Mutating an antibody Fv against an HTH cro/C1-type domain-containing protein

Target sequence: MKTKHYLQRYIAQKVKYLRKKQNMSQEELSERADLGLKYINQLENQNVNLTIHSLEKVISALELTPEEFFNFDSLEASSDPTDSLSLKRVNMKIKQLPVGKREKILTIFEDLLDSL

Starting design: VH: DVQLQESGPSLVKPSQTLSLTCSVTGDSIKDHAASWIRKFPGNRLEYMGYVSSEGDTYYNPSLKSRISITRDTSKNQYYLDLNSVTTEDTATYYCANGLDAYWGQGTLVTVSA VL: DIVLTQSPATLSVTPGNSVSLSCRASQSISDYLHWYQQKSHESPRLLIKYATRLESGIPSRFSGSGSGTDFTLSINSVETEDFGMYFCQQRFRGTATFGGGTKLEIK

This is the structural model for those sequences.
């Protein structure tokens, strides 16, 4: 069964961004994480069944804690286009709706958020 | 086993371009980075640069205006071009991959008039 | 650029004795320091990666220590095949660099 891979795609993109920010090859990150030399290439191309254990090794090799890697709450001030694009993209789609549909969608979102 | 083999001219005249090929056997270069390193007379090693598995290049700043590192995954080869050579570029040239764990045997290039 | 300074430039030793080779970085490179051996007419051979990790197939008489700026390669009971050049290499970030090397020669 094919599944949607939003988290896998997010992880692949975040790893690639952080690795390139540190001027690190895919092989270097793989070896620092004590994984096979091709592992990061496969992860970034979404060709690996990522485990939590392997992900922890990768995050550690990037010199981050898991909290720092998955810090979704700090994305509101982020300059990283990848981290903030989903919020911007949703906002743009909402603004493009007719006024009546826009108000309905925003009410539904506020009700959902308030119920959490 | 992965093996790397450098090839190219052993003698180049000043002001010409030095062009070397690194042929890789035993694995595909598609998903690997590779480095070019040279050893001068007197046993000093200089890291020249590398090409990543994504095709990005990183060059030693001292060579940046003269160096080009490329690859052809269909031929399983890496290439080094060094422009405007002088006698100071006389060295043994190596290619390496596996994060510089696997080295070719090296090829001596002499730059002389 | 990160400069690696190796000392001594030449080290003479009688086989069976132990030696230590020094590599100092101009700035902290954490443990991203690697050691190579190059014998006459051979390609460099990786001995130790990440300051302390012995590469597969390298004799256990080789060991590495250090982090930050000061690194040491130790050879316990030097054997005749150990003579040659030893280089440290940093791959912290950006373009790698090598130290100037230490020549290990027979006393």

Every structure and outcome here is a computer prediction, with nothing measured at the bench. Numbering is sequential along each chain. Binder residues carry VH or VL, and unprefixed residues are the target's.

The starting design sits across a charged helical stretch, Q26 to R32. VH L99 lies against E27, E28, E31 and L37, while VH H32 and the VH A33 backbone hydrogen bond to E27. VL R91 pairs with E28 and VL K49 with E31, and VL Y32 and VL Y50 rest on R32. Further out, VH E54 reaches R19 and K20, and VL R93 reaches E63.

Mutant 1. Mutations: H to Y at position 32 of VH, and R to S at position 93 of VL. Predicted binding: greatly weakened relative to the working design. VH H32 hydrogen bonds to E27, and VL R93 lies on Q22 and pairs with E63. Serine lacks arginine's reach and charge, but the mutant has no reliable pose to show which change matters.

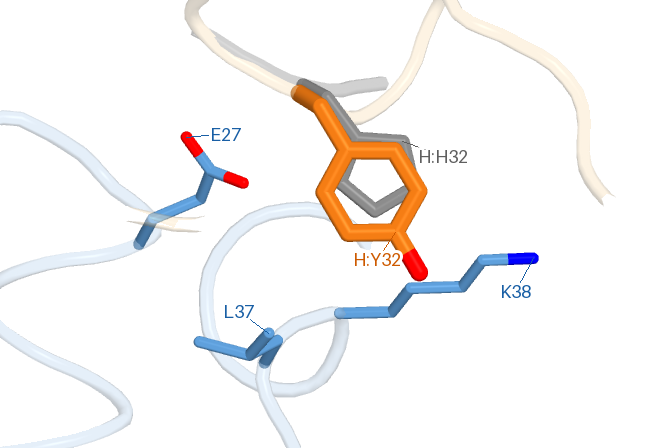
VH H to Y at position 32 near target E27, L37 and K38, with the old side chain gray, the new one orange and target residues blue. Each close-up shows one of several predicted models, with close polar atoms joined by dashes; a bond that most other predictions lack is treated as absent in the text.

Mutant 2. L to R at position 99 of VH and F to M at position 92 of VL, placed in the working design, shift predicted binding unfavorably. Arginine might seem suited to the glutamates around VH L99, and VL F92 bonds to R32 only through its backbone. The new placement is uncertain, however, so contacts cannot explain the decline.

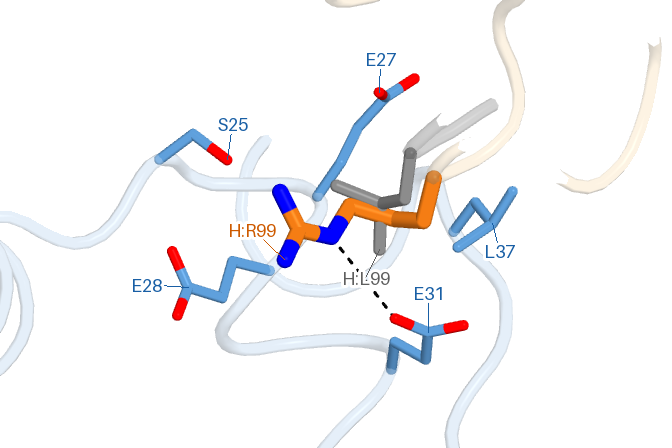
VH L to R at position 99, with target E27, E28, E31 and L37.

Mutant 3. With L to D at position 99 of VH, and R to H at position 91 and R to Y at position 93 of VL, predicted association is disfavored relative to the working design. No dependable pose emerges. The mutant adds an acid beside E27, E28 and E31 and removes the arginines paired with E28 and E63, so poorer charge matching is plausible.

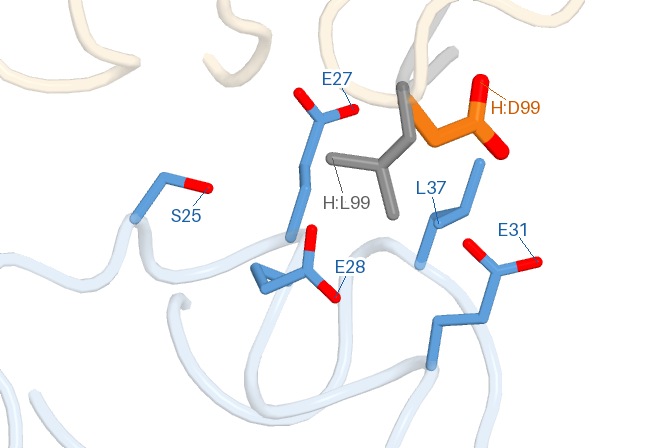
VH L to D at position 99, overlaid on the earlier pose, with target E27, E28 and E31.

Mutant 4. Against the working design, E to R at position 54 of VH and Y to P at position 50 of VL are predicted to make a much poorer binder. The complex is unresolved. Arginine would face R19 and K20, the former partners of VH E54, with like charge. Proline cannot reproduce tyrosine's hydrogen bond to E28. Either change could contribute.

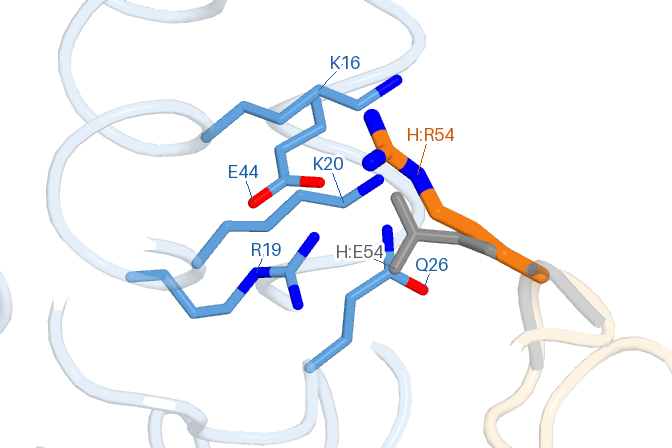
VH E to R at position 54, overlaid on the earlier pose, with target R19, K20 and E44.

Mutant 5. Y to N at position 50 and F to K at position 92, both in VL: a probable wash for predicted binding. VL N50 only grazes E31, giving up the tyrosine's bond to E28 and its packing on E31 and R32. VL K92 keeps the backbone bond to R32 and adds a salt bridge to E63. Gain and loss may cancel, and the working design stays.

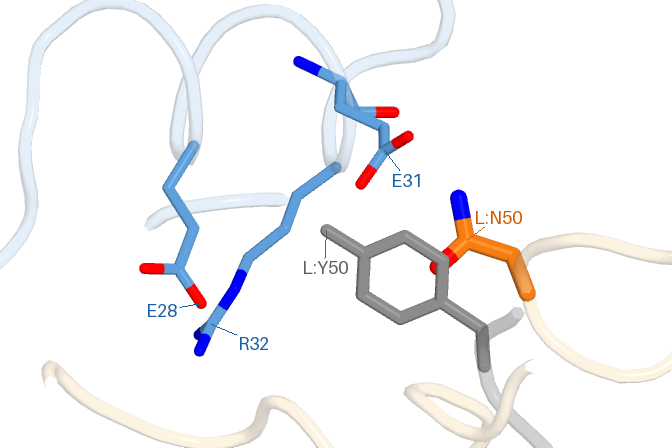
VL Y to N at position 50, with target E28, E31 and R32.

Mutant 6. Applied together, L to G at position 99 of VH, and F to S at position 92 and R to S at position 93 of VL, are predicted to be highly detrimental to binding. Large side chains become small ones, presumably removing packing on the helix and the charge facing E63. With no trustworthy pose, the cost cannot be divided among them.

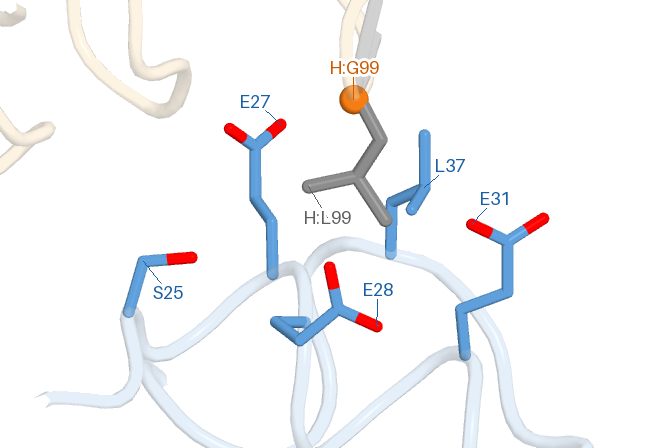
VH L to G at position 99, overlaid on the earlier pose, with target E27, E28, E31 and L37.

Mutant 7. Mutations: Y to F at position 50 of VH, and G to D at position 94 of VL. Predicted binding: weakened relative to the working design. Both original residues brush N23, and VH Y50 also brushes S25. The mutant loses a hydroxyl and replaces a flexible glycine, but its pose is uncertain and those faint contacts explain little.

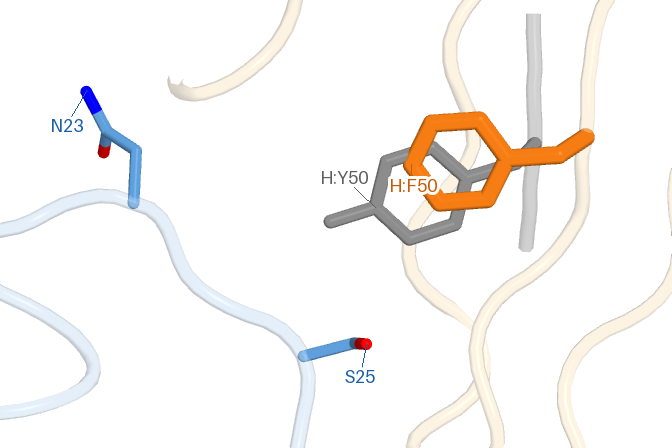
VH Y to F at position 50, with target N23 and S25.

Mutant 8. A to K at position 33 of VH and R to Y at position 93 of VL shift predicted binding very unfavorably. The VH A33 backbone bonds to E27, and a long lysine may crowd that close approach. Tyrosine cannot form the salt bridge to E63. Both explanations are tentative, since the mutant finds no convincing placement.

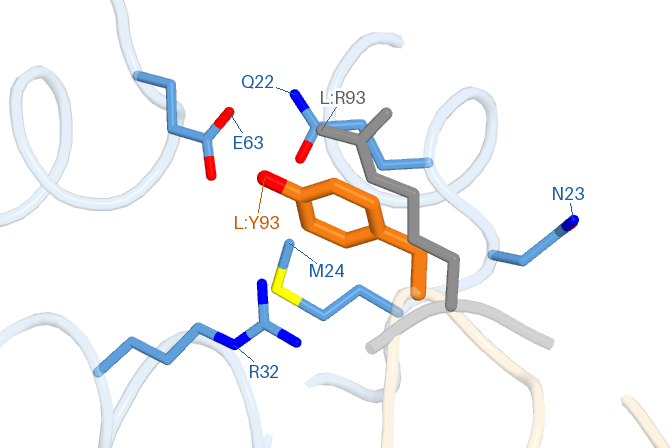
VL R to Y at position 93, overlaid on the earlier pose, with target Q22, R32 and E63.

Mutant 9. With H to Y at position 32 and L to G at position 99, both in VH, predicted association is on par with the working design. VH Y32 loses the hydrogen bond to E27 but rests against E27 and K38, while VH G99 only skims E27 and E31. Neither mutation is kept. Their tolerance here casts suspicion on the serine at VL position 93, shared by mutants 1 and 6, without isolating it.

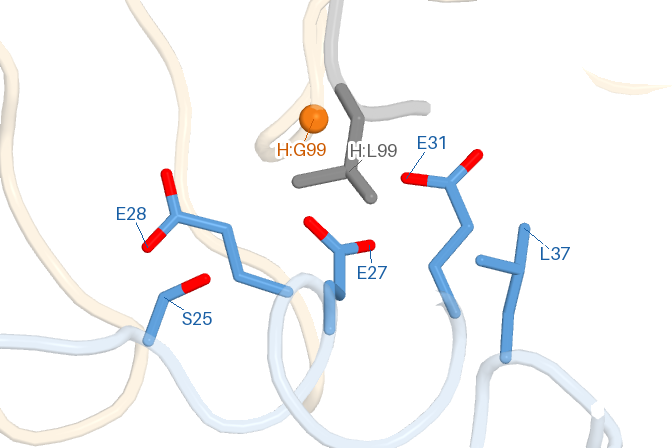
VH L to G at position 99, with target E27, E28, E31 and L37.

Mutant 10. Against the working design, E to D at position 54 and G to L at position 98 of VH, with R to F at position 91 of VL, are predicted to make a far poorer binder. No reliable pose is available. Aspartate may fall short of R19 and K20, leucine adds branched bulk near L37, and phenylalanine cannot pair with E28 as arginine does.

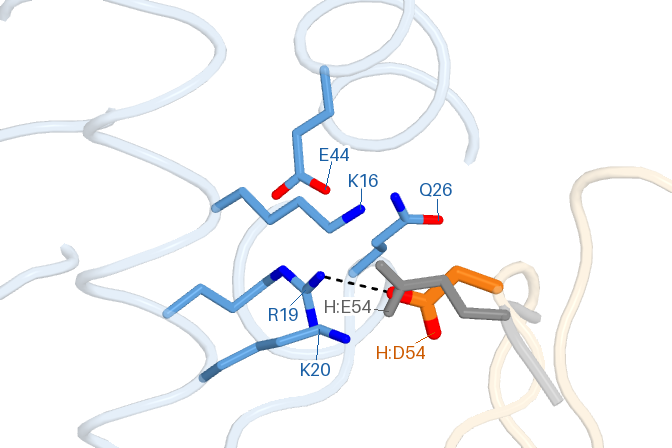
VH E to D at position 54, with target R19, K20 and Q26.

Mutant 11. Y to W at position 50 of VH, with Y to L at position 32 and R to I at position 93 of VL: a probable wash for predicted binding. The larger VH W50 settles against N23 and S25. VL L32 still lies on R32 but cannot hydrogen bond to it, and VL I93 makes no lasting contact. Added packing may offset these losses, so VL R93 looks dispensable in this combination. The starting design remains the working design.

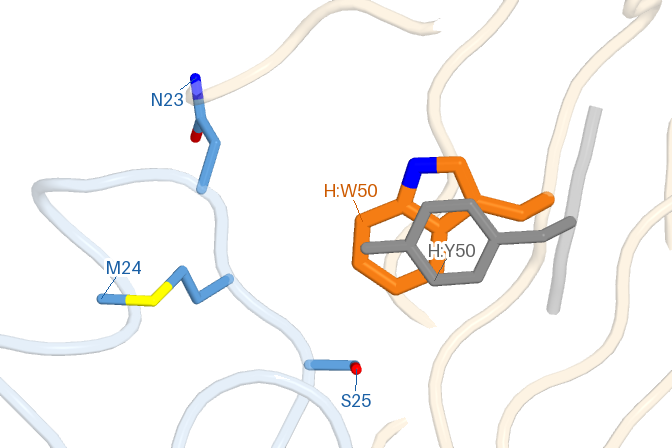
VH Y to W at position 50, with target N23, M24 and S25.

Mutant 12. Applied alone, G to S at position 98 of VH is predicted to benefit binding. Glycine grazes L37, and serine grazes both L37 and E27, too little to explain the gain. Elsewhere, VL S30 gains a hydrogen bond to E63 and VL Y32 meets M24, while the bonds from VH S53 to Q26 and VL R93 to E63 disappear. Serine may steady CDR-H3 and reseat the interface. This becomes the working design.

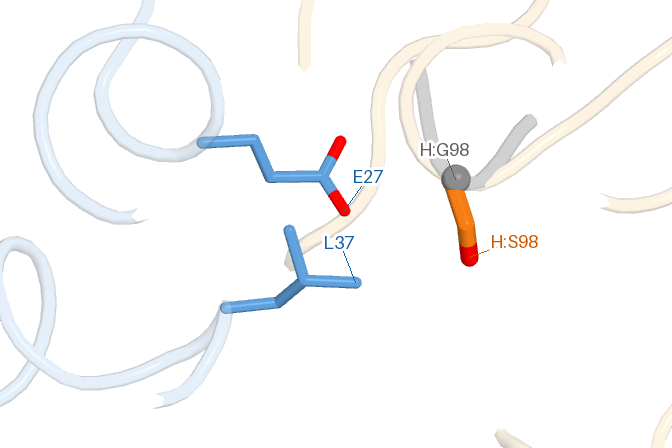
VH G to S at position 98, with target E27 and L37.

Mutant 13. Mutations, all in VH: A to G at position 33, S to P at position 53, and A to R at position 101. Predicted binding: improved relative to the working design. VH G33 keeps the backbone bond to E27, and the VH P53 ring presses against E27, where serine only brushed Q26. VH R101 forms a salt bridge to E31 from a previously idle position. VH Y50 gains a hydrogen bond to E27 as VH H32 loses its own. A closer fit to the acidic patch is a likely reason, though no mutation is tested alone. All are carried forward.

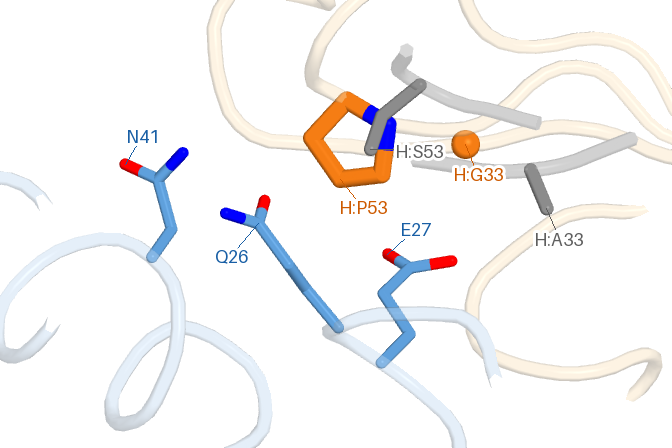
VH S to P at position 53 and A to G at position 33, with target Q26, E27 and N41.

Mutant 14. Y to H at position 32 of VL, placed in the working design, shifts predicted binding unfavorably. Histidine keeps the hydrogen bond and packing with R32 but loses tyrosine's contact with M24 and E28. The bond from VL S30 to E63 also goes. The smaller ring seems to cover too little here, although leucine is tolerated alongside other changes on the earlier background of mutant 11.

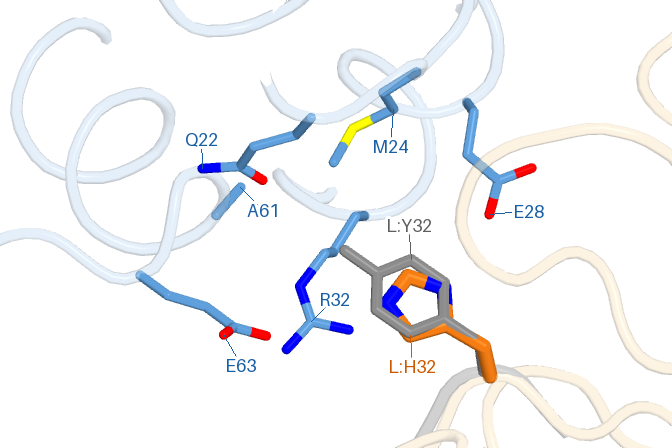
VL Y to H at position 32, with target M24, E28 and R32.

Mutant 15. With S to K at position 98 and L to I at position 99, both in VH, predicted association is favored over the working design. VH K98 packs against L37, which serine only grazed, presumably using its long hydrocarbon stem. VH I99 gives up L37 but stays on E27, E28 and E31. VH H32 regains its bond to E27 and meets L37, while VL Y50 loses its bonds to E28. The pair may share this surface better, and both join the working design.

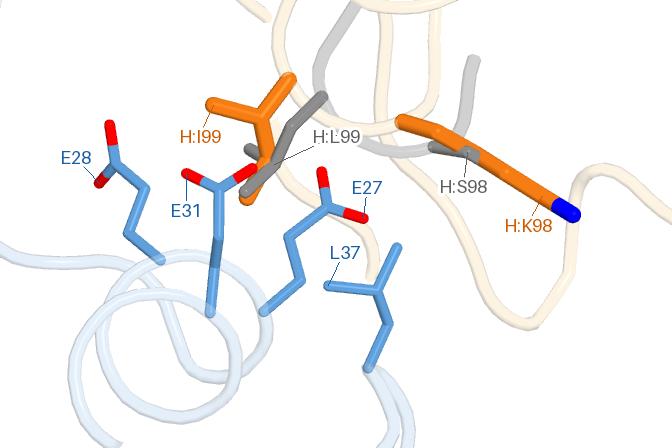
VH L to I at position 99 and S to K at position 98, with target E27, E28, E31 and L37.

Mutant 16. Against the working design, D to E at position 31 of VL is predicted to make a poorer binder. Aspartate forms a salt bridge with R32 despite the nearby like charge of E63. Glutamate holds no steady contact, and VH E54 also loses its salt bridge to R19. The charge is unchanged, so side-chain length probably matters here.

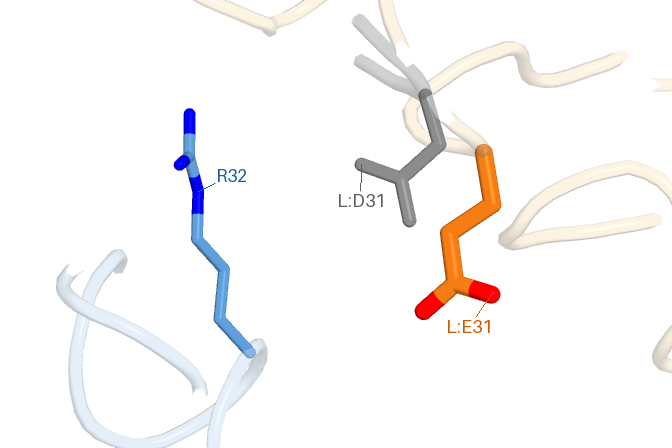
VL D to E at position 31, with target R32.

Mutant 17. D to L at position 31, Y to S at position 32 and Y to L at position 50, all in VL: a probable large impairment of predicted binding. VL L31 loses the salt bridge to R32. VL S32 still hydrogen bonds to R32 but no longer packs against it, and VL L50 keeps R32 but loses E31. VH E54 again parts from R19. Thinning the contacts around R32 all at once probably accounts for much of the drop.

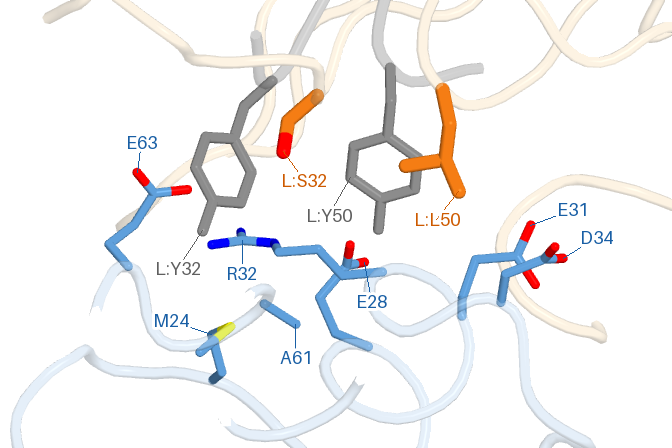
VL Y to L at position 50 and Y to S at position 32, with target E28, E31 and R32.

The best design is mutant 15, predicted to bind far better than the start, with a confidently modelled interface. It carries VH G33, VH P53, VH K98, VH I99 and VH R101, and its VL is unchanged.

Final design: VH: DVQLQESGPSLVKPSQTLSLTCSVTGDSIKDHGASWIRKFPGNRLEYMGYVSPEGDTYYNPSLKSRISITRDTSKNQYYLDLNSVTTEDTATYYCANKIDRYWGQGTLVTVSA VL: DIVLTQSPATLSVTPGNSVSLSCRASQSISDYLHWYQQKSHESPRLLIKYATRLESGIPSRFSGSGSGTDFTLSINSVETEDFGMYFCQQRFRGTATFGGGTKLEIK

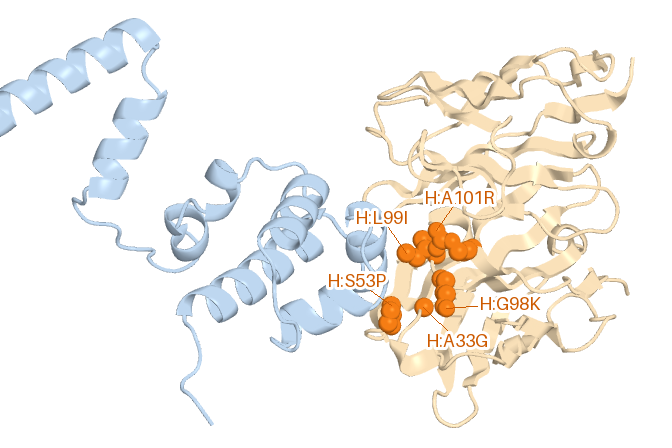
The whole final complex, with the target pale blue, the binder pale orange and side chains that differ from the start as orange spheres.

The predictions favor a binder that covers E27, E28 and E31 with close packing and complementary charge. Around E27, they favor a small residue at VH 33, proline at VH 53, and hydrogen bonds from VH H32 and VH Y50. Lysine at VH 98 packs on L37, and isoleucine at VH 99 lies across the glutamates. VH R101 and VL K49 meet E31, and VL R91 meets E28. Several of these preferences rest on combined mutations.

The target's basic residues call for acids of suitable reach: glutamate at VH 54 for R19, and aspartate at VL 31 for R32. Tyrosines at VL 32 and VL 50 supply broad packing around R32. The clearest changes to avoid, each tested alone, are glutamate at VL 31 and histidine at VL 32. With less certainty, the predictions also disfavor lysine at VH 33, charged residues at VH 99, reversing the charge at VH 54, replacing VL R91, and removing the contacts around R32 together.